The target is the polyhydroxyalkanoic acid system protein (PHA_gran_rgn) from Roseimaritima.

Target sequence: MPAFKAAVPHHLSAEEAKQRVDSLMQSIDQKYPGMVTNLNSEWNGNVLSLAFTVYGFNIKSNMKVEDKKVDIDGNIPLAALPFKGRIQETISEKLKELLA

Starting minibinder: DSEEIREAMEKLFEAFEKLYRKVASGDEDADEALEKLMRAMSKFVSPESLRKMRRGLRRMMRDFREGKLDPGELYFLMLLIFLAALAAAQRRQ

Predicted complex (target, then binder):
């Protein structure tokens, strides 16, 4: 299964970074019902395991939150391989903004 | 035909990018770009899923115009819909 990977720096405490990620996922679920379904998130230490569905497409992602950086990976459909670089850039930019 | 499908997916991405640019710039042709994207998606996405995606995109466009989304949030949410459309296209082959 093809996957994207990204790593971004942050200057928050790990706890604050985790709270911002949780708040974003809850906001998306509340604002766009029917778009994001089956949202399941679980923290094991500093690793967030995310699973959700977007219009029938299942996404699984892992996010490791460290003191100075966040590493994230997740699946993309095979058809998205030509766009992997753009996907990774977008996710990095958005994550930088979230954790700014 | 895999080449034909790849070309269609590239055109779908181009339509997605065009819609984003028009919404982000406040262009009055954004509704036309939305319908062009919907037509491109209709080749791969069921009518029921297409109706849901159109409704979601219209809501995002309204939220952006009302200042409830910034440009990065808009692009990220639209990208999720694009990925879902590609997954649907993949299943049809």
């Amino acid at each position: 299964m093809p996957a994207f990977k990204a790593a971004v720096p942050h200057h928050l405490s790990a706890e604050e970074a985790k709270q911002r990620v949780d708040s974003l996922m809850q906001s998306i679920d509340q604002k766009y019902p029917g778009m994001v379904t089956n949202l399941n998130s679980e923290w094991n230490g500093n690793v967030l395991s995310l699973a959700f569905t977007v219009y029938g497409f299942n996404i699984k992602s892992n996010m490791k939150v460290e003191d100075k950086k966040v590493d994230i990976d997740g699946n993309i459909p095979l058809a998205a391989l030509p766009f992997k670089g753009r996907i990774q850039e977008t996710i990095s930019e958005k994550l930088k903004e979230l954790l700014a | 035909d895999s080449e034909e499908i790849r070309e269609a997916m590239e055109k779908l991405f181009e339509a997605f990018e065009k819609l984003y640019r028009k919404v982000a710039s406040g262009d009055e042709d954004a509704d036309e770009a939305l319908e062009k994207l919907m037509r491109a998606m209709s080749k791969f996405v069921s009518p029921e899923s297409l109706r849901k995606m159109r409704r979601g995109l219209r809501r995002m466009m309204r939220d952006f115009r009302e200042g409830k989304l910034d440009p990065g949030e808009l692009y990220f949410l639209m990208l999720l819909i694009f990925l879902a459309a590609l997954a649907a296209a993949q299943r049809r082959q």

All structures and binding outcomes here are predicted by computation, not measured.

## Variant 1

Problem: How does I81→K, in the binder's helix 4, look for binding?

Solution: Very poor; predicted binding deteriorates sharply. I81 rests against target Y55, and with lysine no reliable complex emerges. Burying a charge there is probably costly. The starting design remains the current lead.

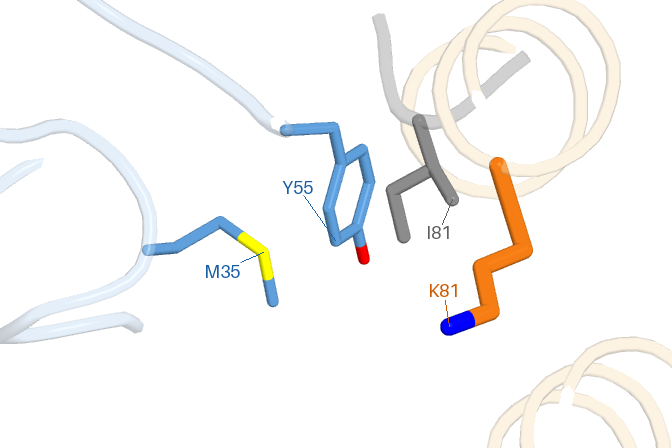
I81→K near target M35 and Y55, with the old side chain gray, the new one orange and target residues blue. Throughout, dashed lines are the polar contacts of just the one model drawn; the text goes by what most predictions agree on, which may be fewer bonds.

## Variant 2

Problem: Does L77→F/A84→Y, in helix 4, bring stronger binding than the current lead's?

Solution: No, predicted binding weakens. L77 touches target I28, Y32 and M35, whereas phenylalanine keeps only Y32. Position 84 leaves target V54 for N58, I59 and a hydrogen bond to the K60 backbone. The binder shifts, suggesting that the added bulk fits poorly.

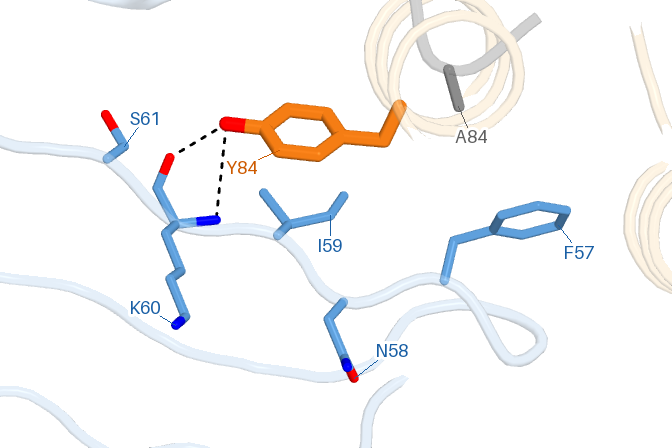
A84→Y near target N58, I59 and K60, with the old binder overlaid on the new pose.

## Variant 3

Problem: Does R59→S, in helix 3, enhance binding?

Solution: No, predicted binding is essentially unaltered, and the lead stands. Serine still touches target Y32 but lacks arginine's hydrogen bond to the target K31 backbone, so that bond appears dispensable.

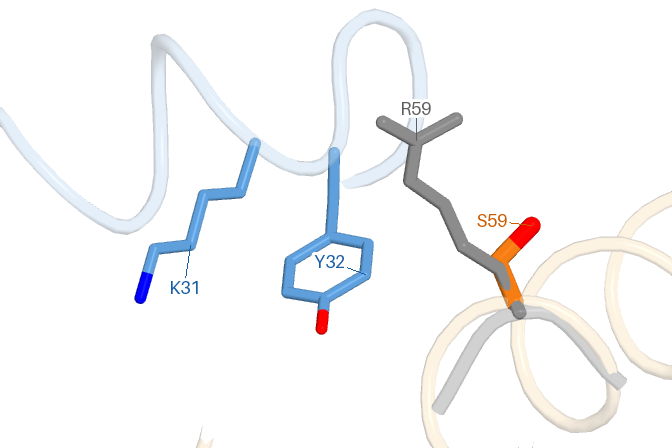
R59→S beside target K31 and Y32.

## Variant 4

Problem: How does the loop substitution L69→W compare with the current lead in affinity?

Solution: It is predicted to fall far short. Leucine only grazes target K31 and Y32, while tryptophan presses against both. Binder R59 loses those same partners, and M9 loses target A79. The large ring may disturb the fit more than it adds.

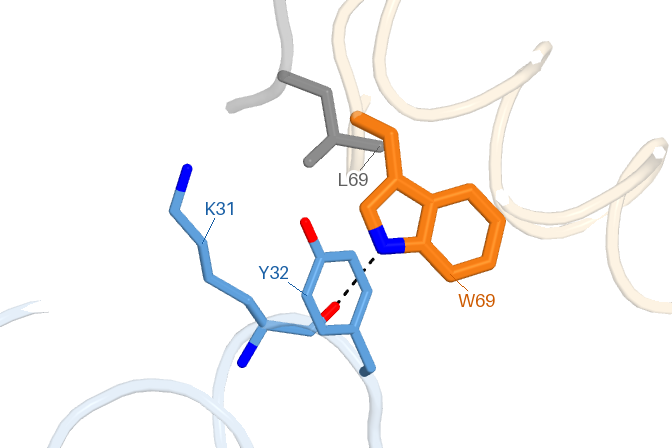
L69→W beside target K31 and Y32.

## Variant 5

Problem: How does F13→K/Q90→A, in helices 1 and 4, look for binding?

Solution: Poor; modelled binding deteriorates. F13 lies against target F83 and R86, whereas lysine meets P82 and F83, perhaps repelled by the arginine. Alanine cannot make Q90's hydrogen bonds to the target backbone at L78 and A79. The binder shifts, and either substitution could be responsible.

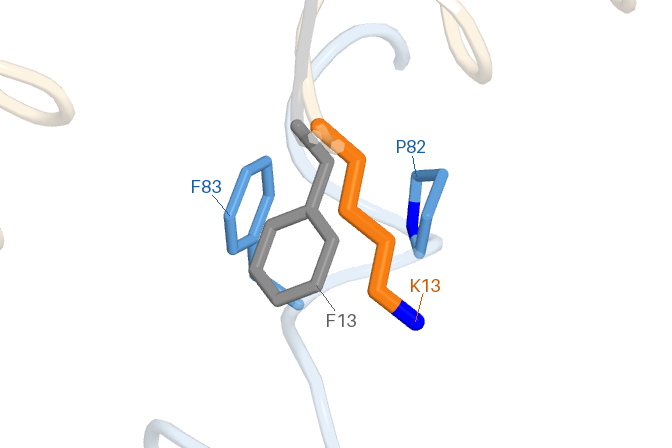
F13→K near target P82 and F83, with the old binder overlaid on the new pose.

## Variant 6

Problem: Does D63→K/Q90→E, in helices 3 and 4, bring stronger binding?

Solution: Yes, stronger binding is predicted, and this becomes the current lead. Position 63 gives up its hydrogen bond to target Y32 and merely brushes P33. Like glutamine, E90 bonds to the target backbone at L78 and A79, while binder F76 gains target T90. These contacts do not clearly explain the gain or assign it to either substitution.

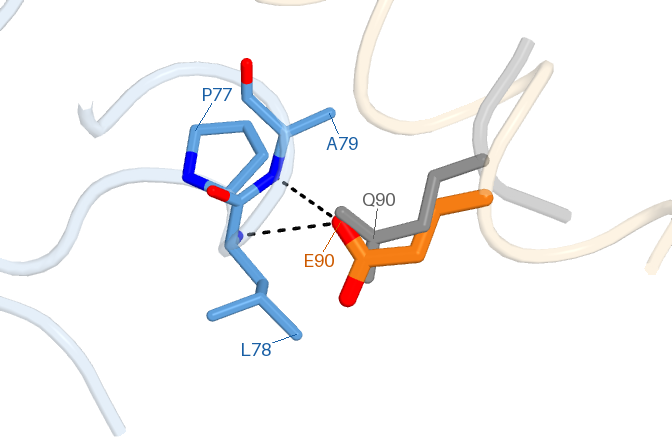
Q90→E beside target P77, L78 and A79.

## Variant 7

Problem: Does E73→Y, in helix 4, enhance binding?

Solution: No, it greatly reduces predicted binding. Glutamate sits loosely near target K31, Y32 and K94, while tyrosine reaches L24. Binder M53 loses target Y55, and binder L80 loses target M35. An acid may suit this spot near two lysines better than a bulky ring.

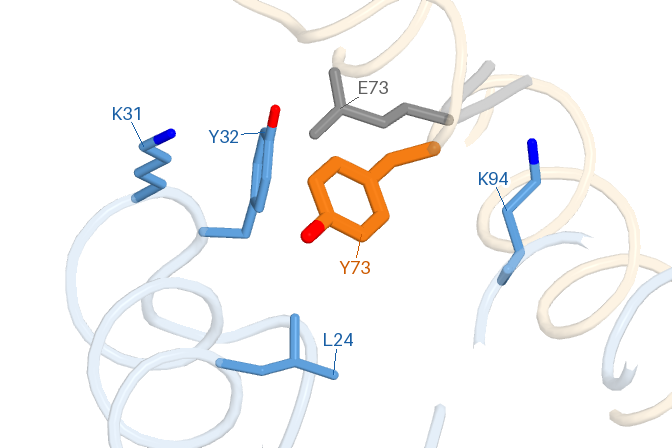
E73→Y among target L24, K31, Y32 and K94.

## Variant 8

Problem: How does K63→D/L83→V, in helices 3 and 4, compare with the current lead?

Solution: Its computed affinity falls short. Aspartate restores the hydrogen bond to target Y32, and valine keeps leucine's contact with target I87 while adding P77. The new contacts leave the decline unexplained, and neither substitution is isolated.

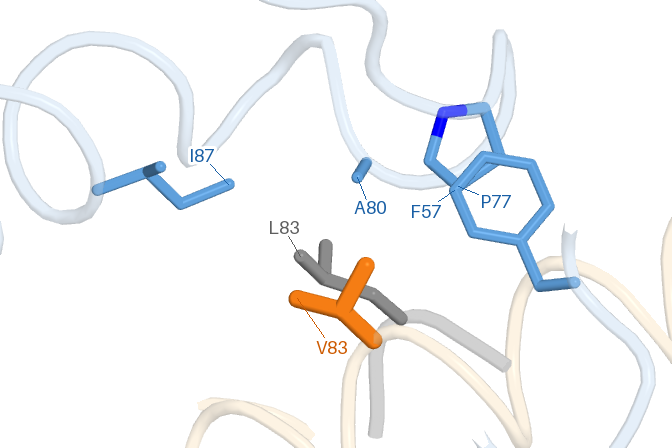
L83→V among target F57, P77, A80 and I87.

## Variant 9

Problem: How does Y75→A, in helix 4, look for binding?

Solution: Very poor; predicted binding drops steeply. Tyrosine rests on target T90, but alanine ends up by target K94, E97 and L98 as the binder moves. Binder L79 also loses target I87. The ring probably helps hold helix 4 in register.

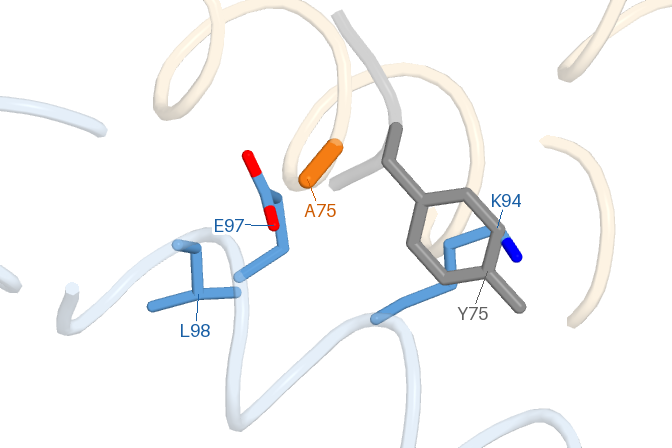
Y75→A near target K94, E97 and L98, with the old binder overlaid on the new pose.

## Variant 10

Problem: Does L77→Y/I81→Y, in helix 4, bring stronger binding?

Solution: No, modelled binding weakens greatly. Position 77 keeps target Y32 and M35, while position 81 keeps M35 but loses Y55. Other contacts with target I87 and T90 also go. Together, the rings may be too large for space that aliphatic side chains fill well.

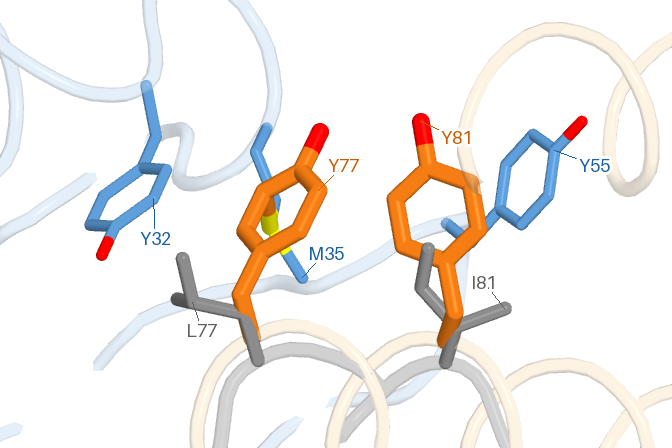
L77→Y/I81→Y beside target Y32, M35 and Y55.

## Variant 11

Problem: Does M53→D/F82→Q, in helices 3 and 4, enhance binding?

Solution: No, it severely reduces predicted binding. In the lead, M53 covers target Y55 and F82 meets target F83; the variant has no dependable docked arrangement. Polar groups probably suit these aromatic surfaces poorly, though their separate effects are unknown.

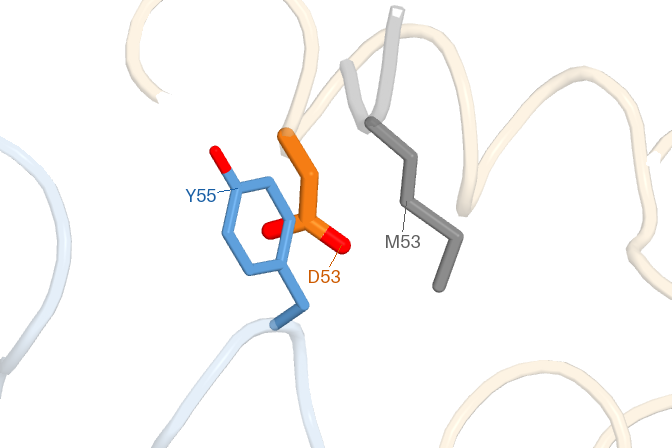
M53→D near target Y55, with the variant overlaid on the earlier design's pose.

## Variant 12

Problem: How does M9→A, in helix 1, compare with the current lead?

Solution: It outperforms the lead in predicted affinity and replaces it. Methionine touches target A79, whereas alanine touches target F83, and binder L83 gains target P77. A smaller side chain may let the helices settle more comfortably against this patch.

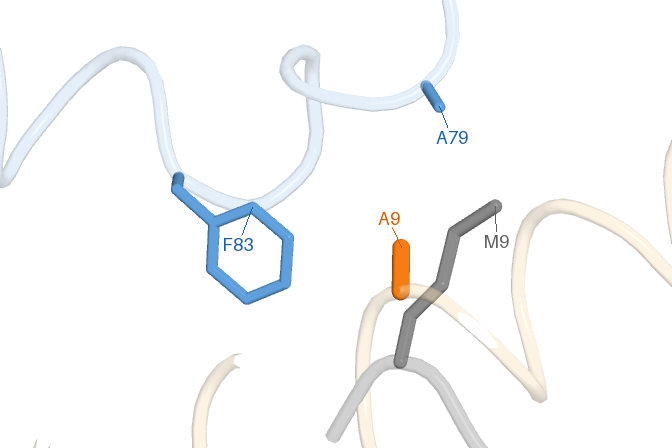
M9→A beside target A79 and F83.

## Variant 13

Problem: How does L69→M/L86→Y, in the loop and helix 4, look for binding?

Solution: Very poor; predicted binding deteriorates sharply, with no convincing complex. In the lead, L69 hardly reaches target Y32, while L86 nestles against target P77, A79 and A80. Crowding by tyrosine is plausible, but methionine may contribute.

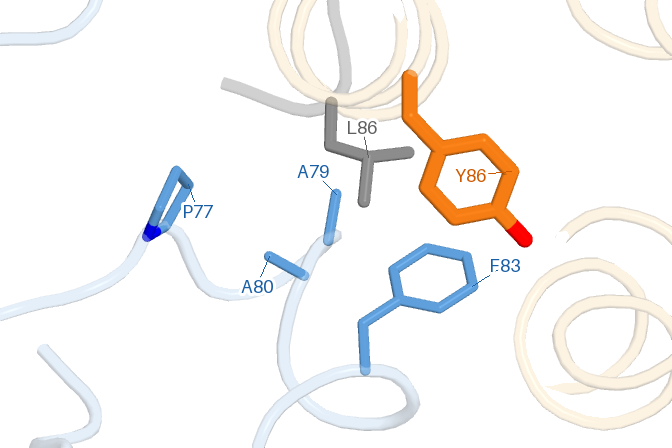
L86→Y near target P77, A79, A80 and F83.

## Variant 14

Problem: Does M38→L, in helix 2, bring stronger binding?

Solution: No; computed binding roughly matches the current lead, which stays. Neither side chain makes a lasting target contact, consistent with a conservative change away from the interface.

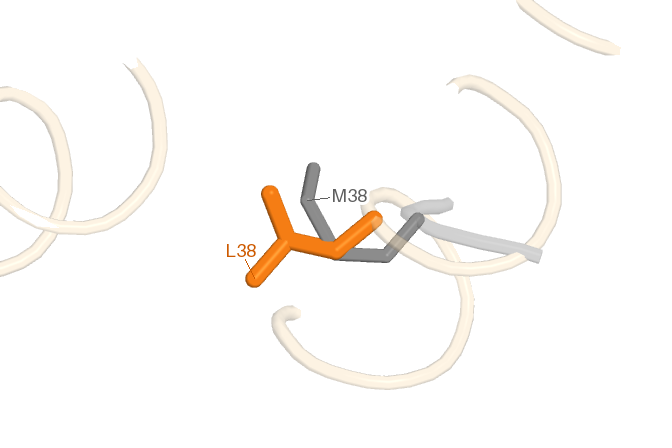
M38→L, with no target residue close enough to draw.

## Variant 15

Problem: Does G56→H, in helix 3, enhance binding?

Solution: No, predicted binding is about the same, so glycine stays. Glycine scarcely meets target Y55; histidine hydrogen-bonds to it and also touches target G34 and M35. Losses elsewhere, including binder L83's contact with target P77, may offset these gains.

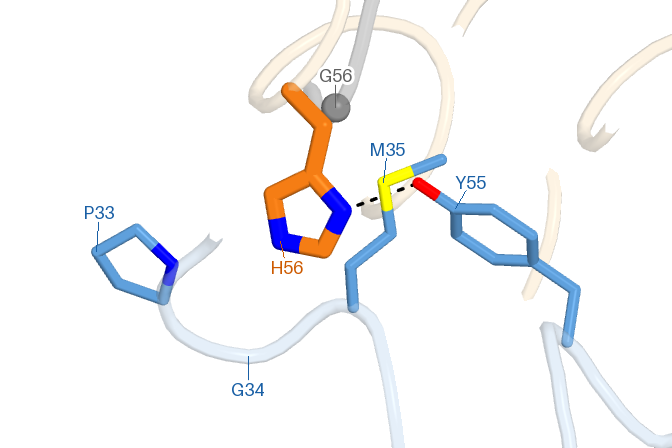
G56→H beside target P33, G34, M35 and Y55.

## Variant 16

Problem: How does L83→Y, in helix 4, compare with the current lead?

Solution: Its predicted affinity falls short. Tyrosine keeps leucine's target partners F57, P77 and I87, adding I76, A80 and a hydrogen bond to the F83 backbone. However, target R86 loses its salt bridge with binder E17 and its hydrogen bond with binder Y75. Accommodating the ring seems to cost more than it returns.

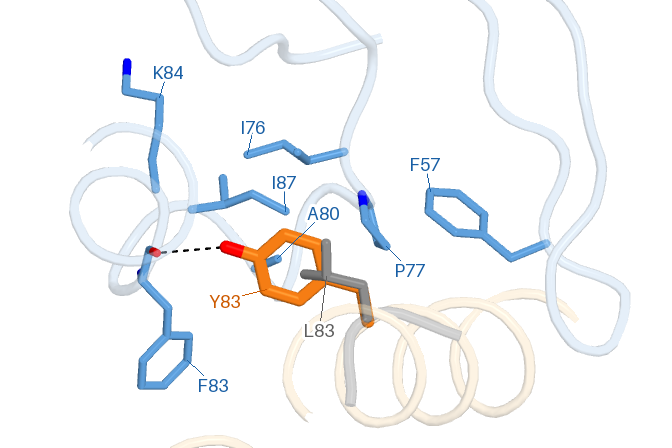
L83→Y among target F57, I76, P77, A80, F83 and I87.

## Variant 17

Problem: How does M53→F, in helix 3, look for binding?

Solution: Promising: predicted binding improves, making this the current lead. Both side chains lie against target Y55, but phenylalanine may offer it a broader, more rigid partner. Helix 1 also adjusts: binder A9 moves from target F83 to A79, while binder R6 and E10 gain target A79 and P82, respectively.

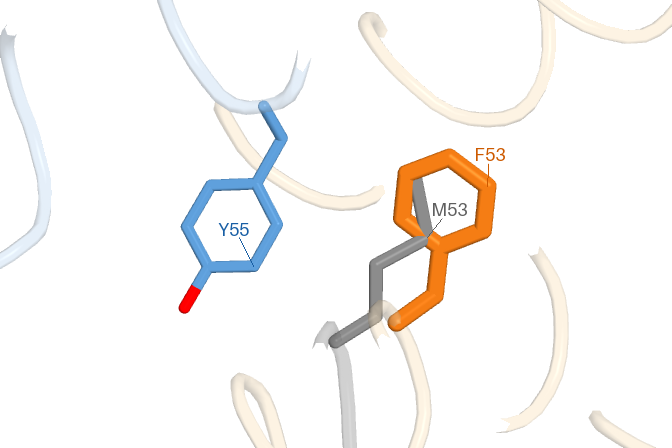
M53→F beside target Y55.

## Variant 18

Problem: Does F13→Y/G56→H, in helices 1 and 3, bring stronger binding?

Solution: No, predicted binding weakens greatly. Position 13 retains target F83 and R86. Histidine leans on target Y55, which glycine only skims, and binder K52 loses its hold there. G56→H alone is neutral in variant 15, so the new hydroxyl may be at fault, but histidine could also behave differently beside F53.

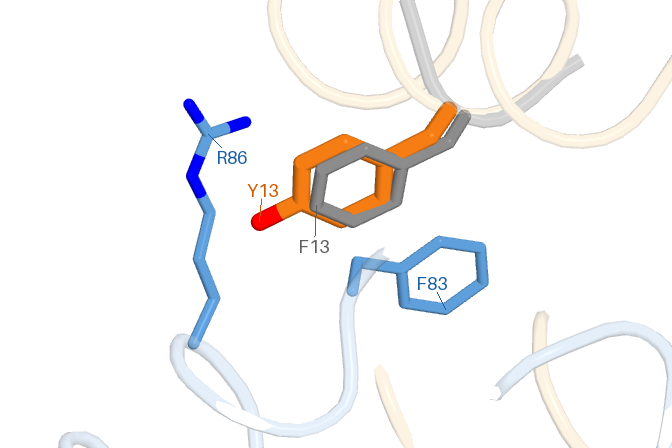
F13→Y beside target F83 and R86.

## What the target wants

The best design is variant 17, which carries M9→A/M53→F/D63→K/Q90→E and is predicted to bind far better than the start.

Final sequence: DSEEIREAAEKLFEAFEKLYRKVASGDEDADEALEKLMRAMSKFVSPESLRKFRRGLRRMMRKFREGKLDPGELYFLMLLIFLAALAAAERRQ

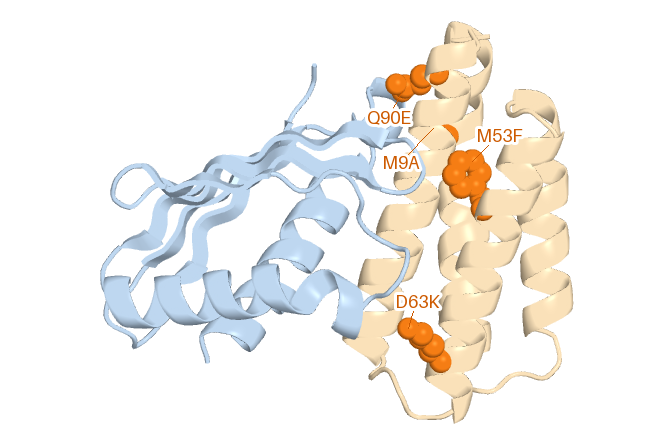
The final complex, with the target pale blue, the binder pale orange and side chains that differ from the start as orange spheres.

The predictions favor a largely hydrophobic helix 4 at the center of the interface. Aliphatic L77, L80 and I81 cover the target's Y32, M35 and Y55 patch, while leucines at 83 and 86 fit around target P77. Binder Y75 supplies a ring against target R86 and T90, and E90 supplies hydrogen bonds to the target backbone at L78 and A79.

Around this core, they favor phenylalanine at 53 against target Y55, phenylalanines at 13 and 82 against target F83, and a small residue at 9. Binder K63 and E90 are supported only as a pair.

They disfavor charged or polar replacements facing target Y55 and F83, removal of the ring at binder position 75, and bulky rings at 69, 73 and 83. Rings at 77, 81, 84 and 86 also look risky, though they appear only in paired substitutions. Extra contacts at one position are not enough to improve predicted binding, particularly when existing ones are lost.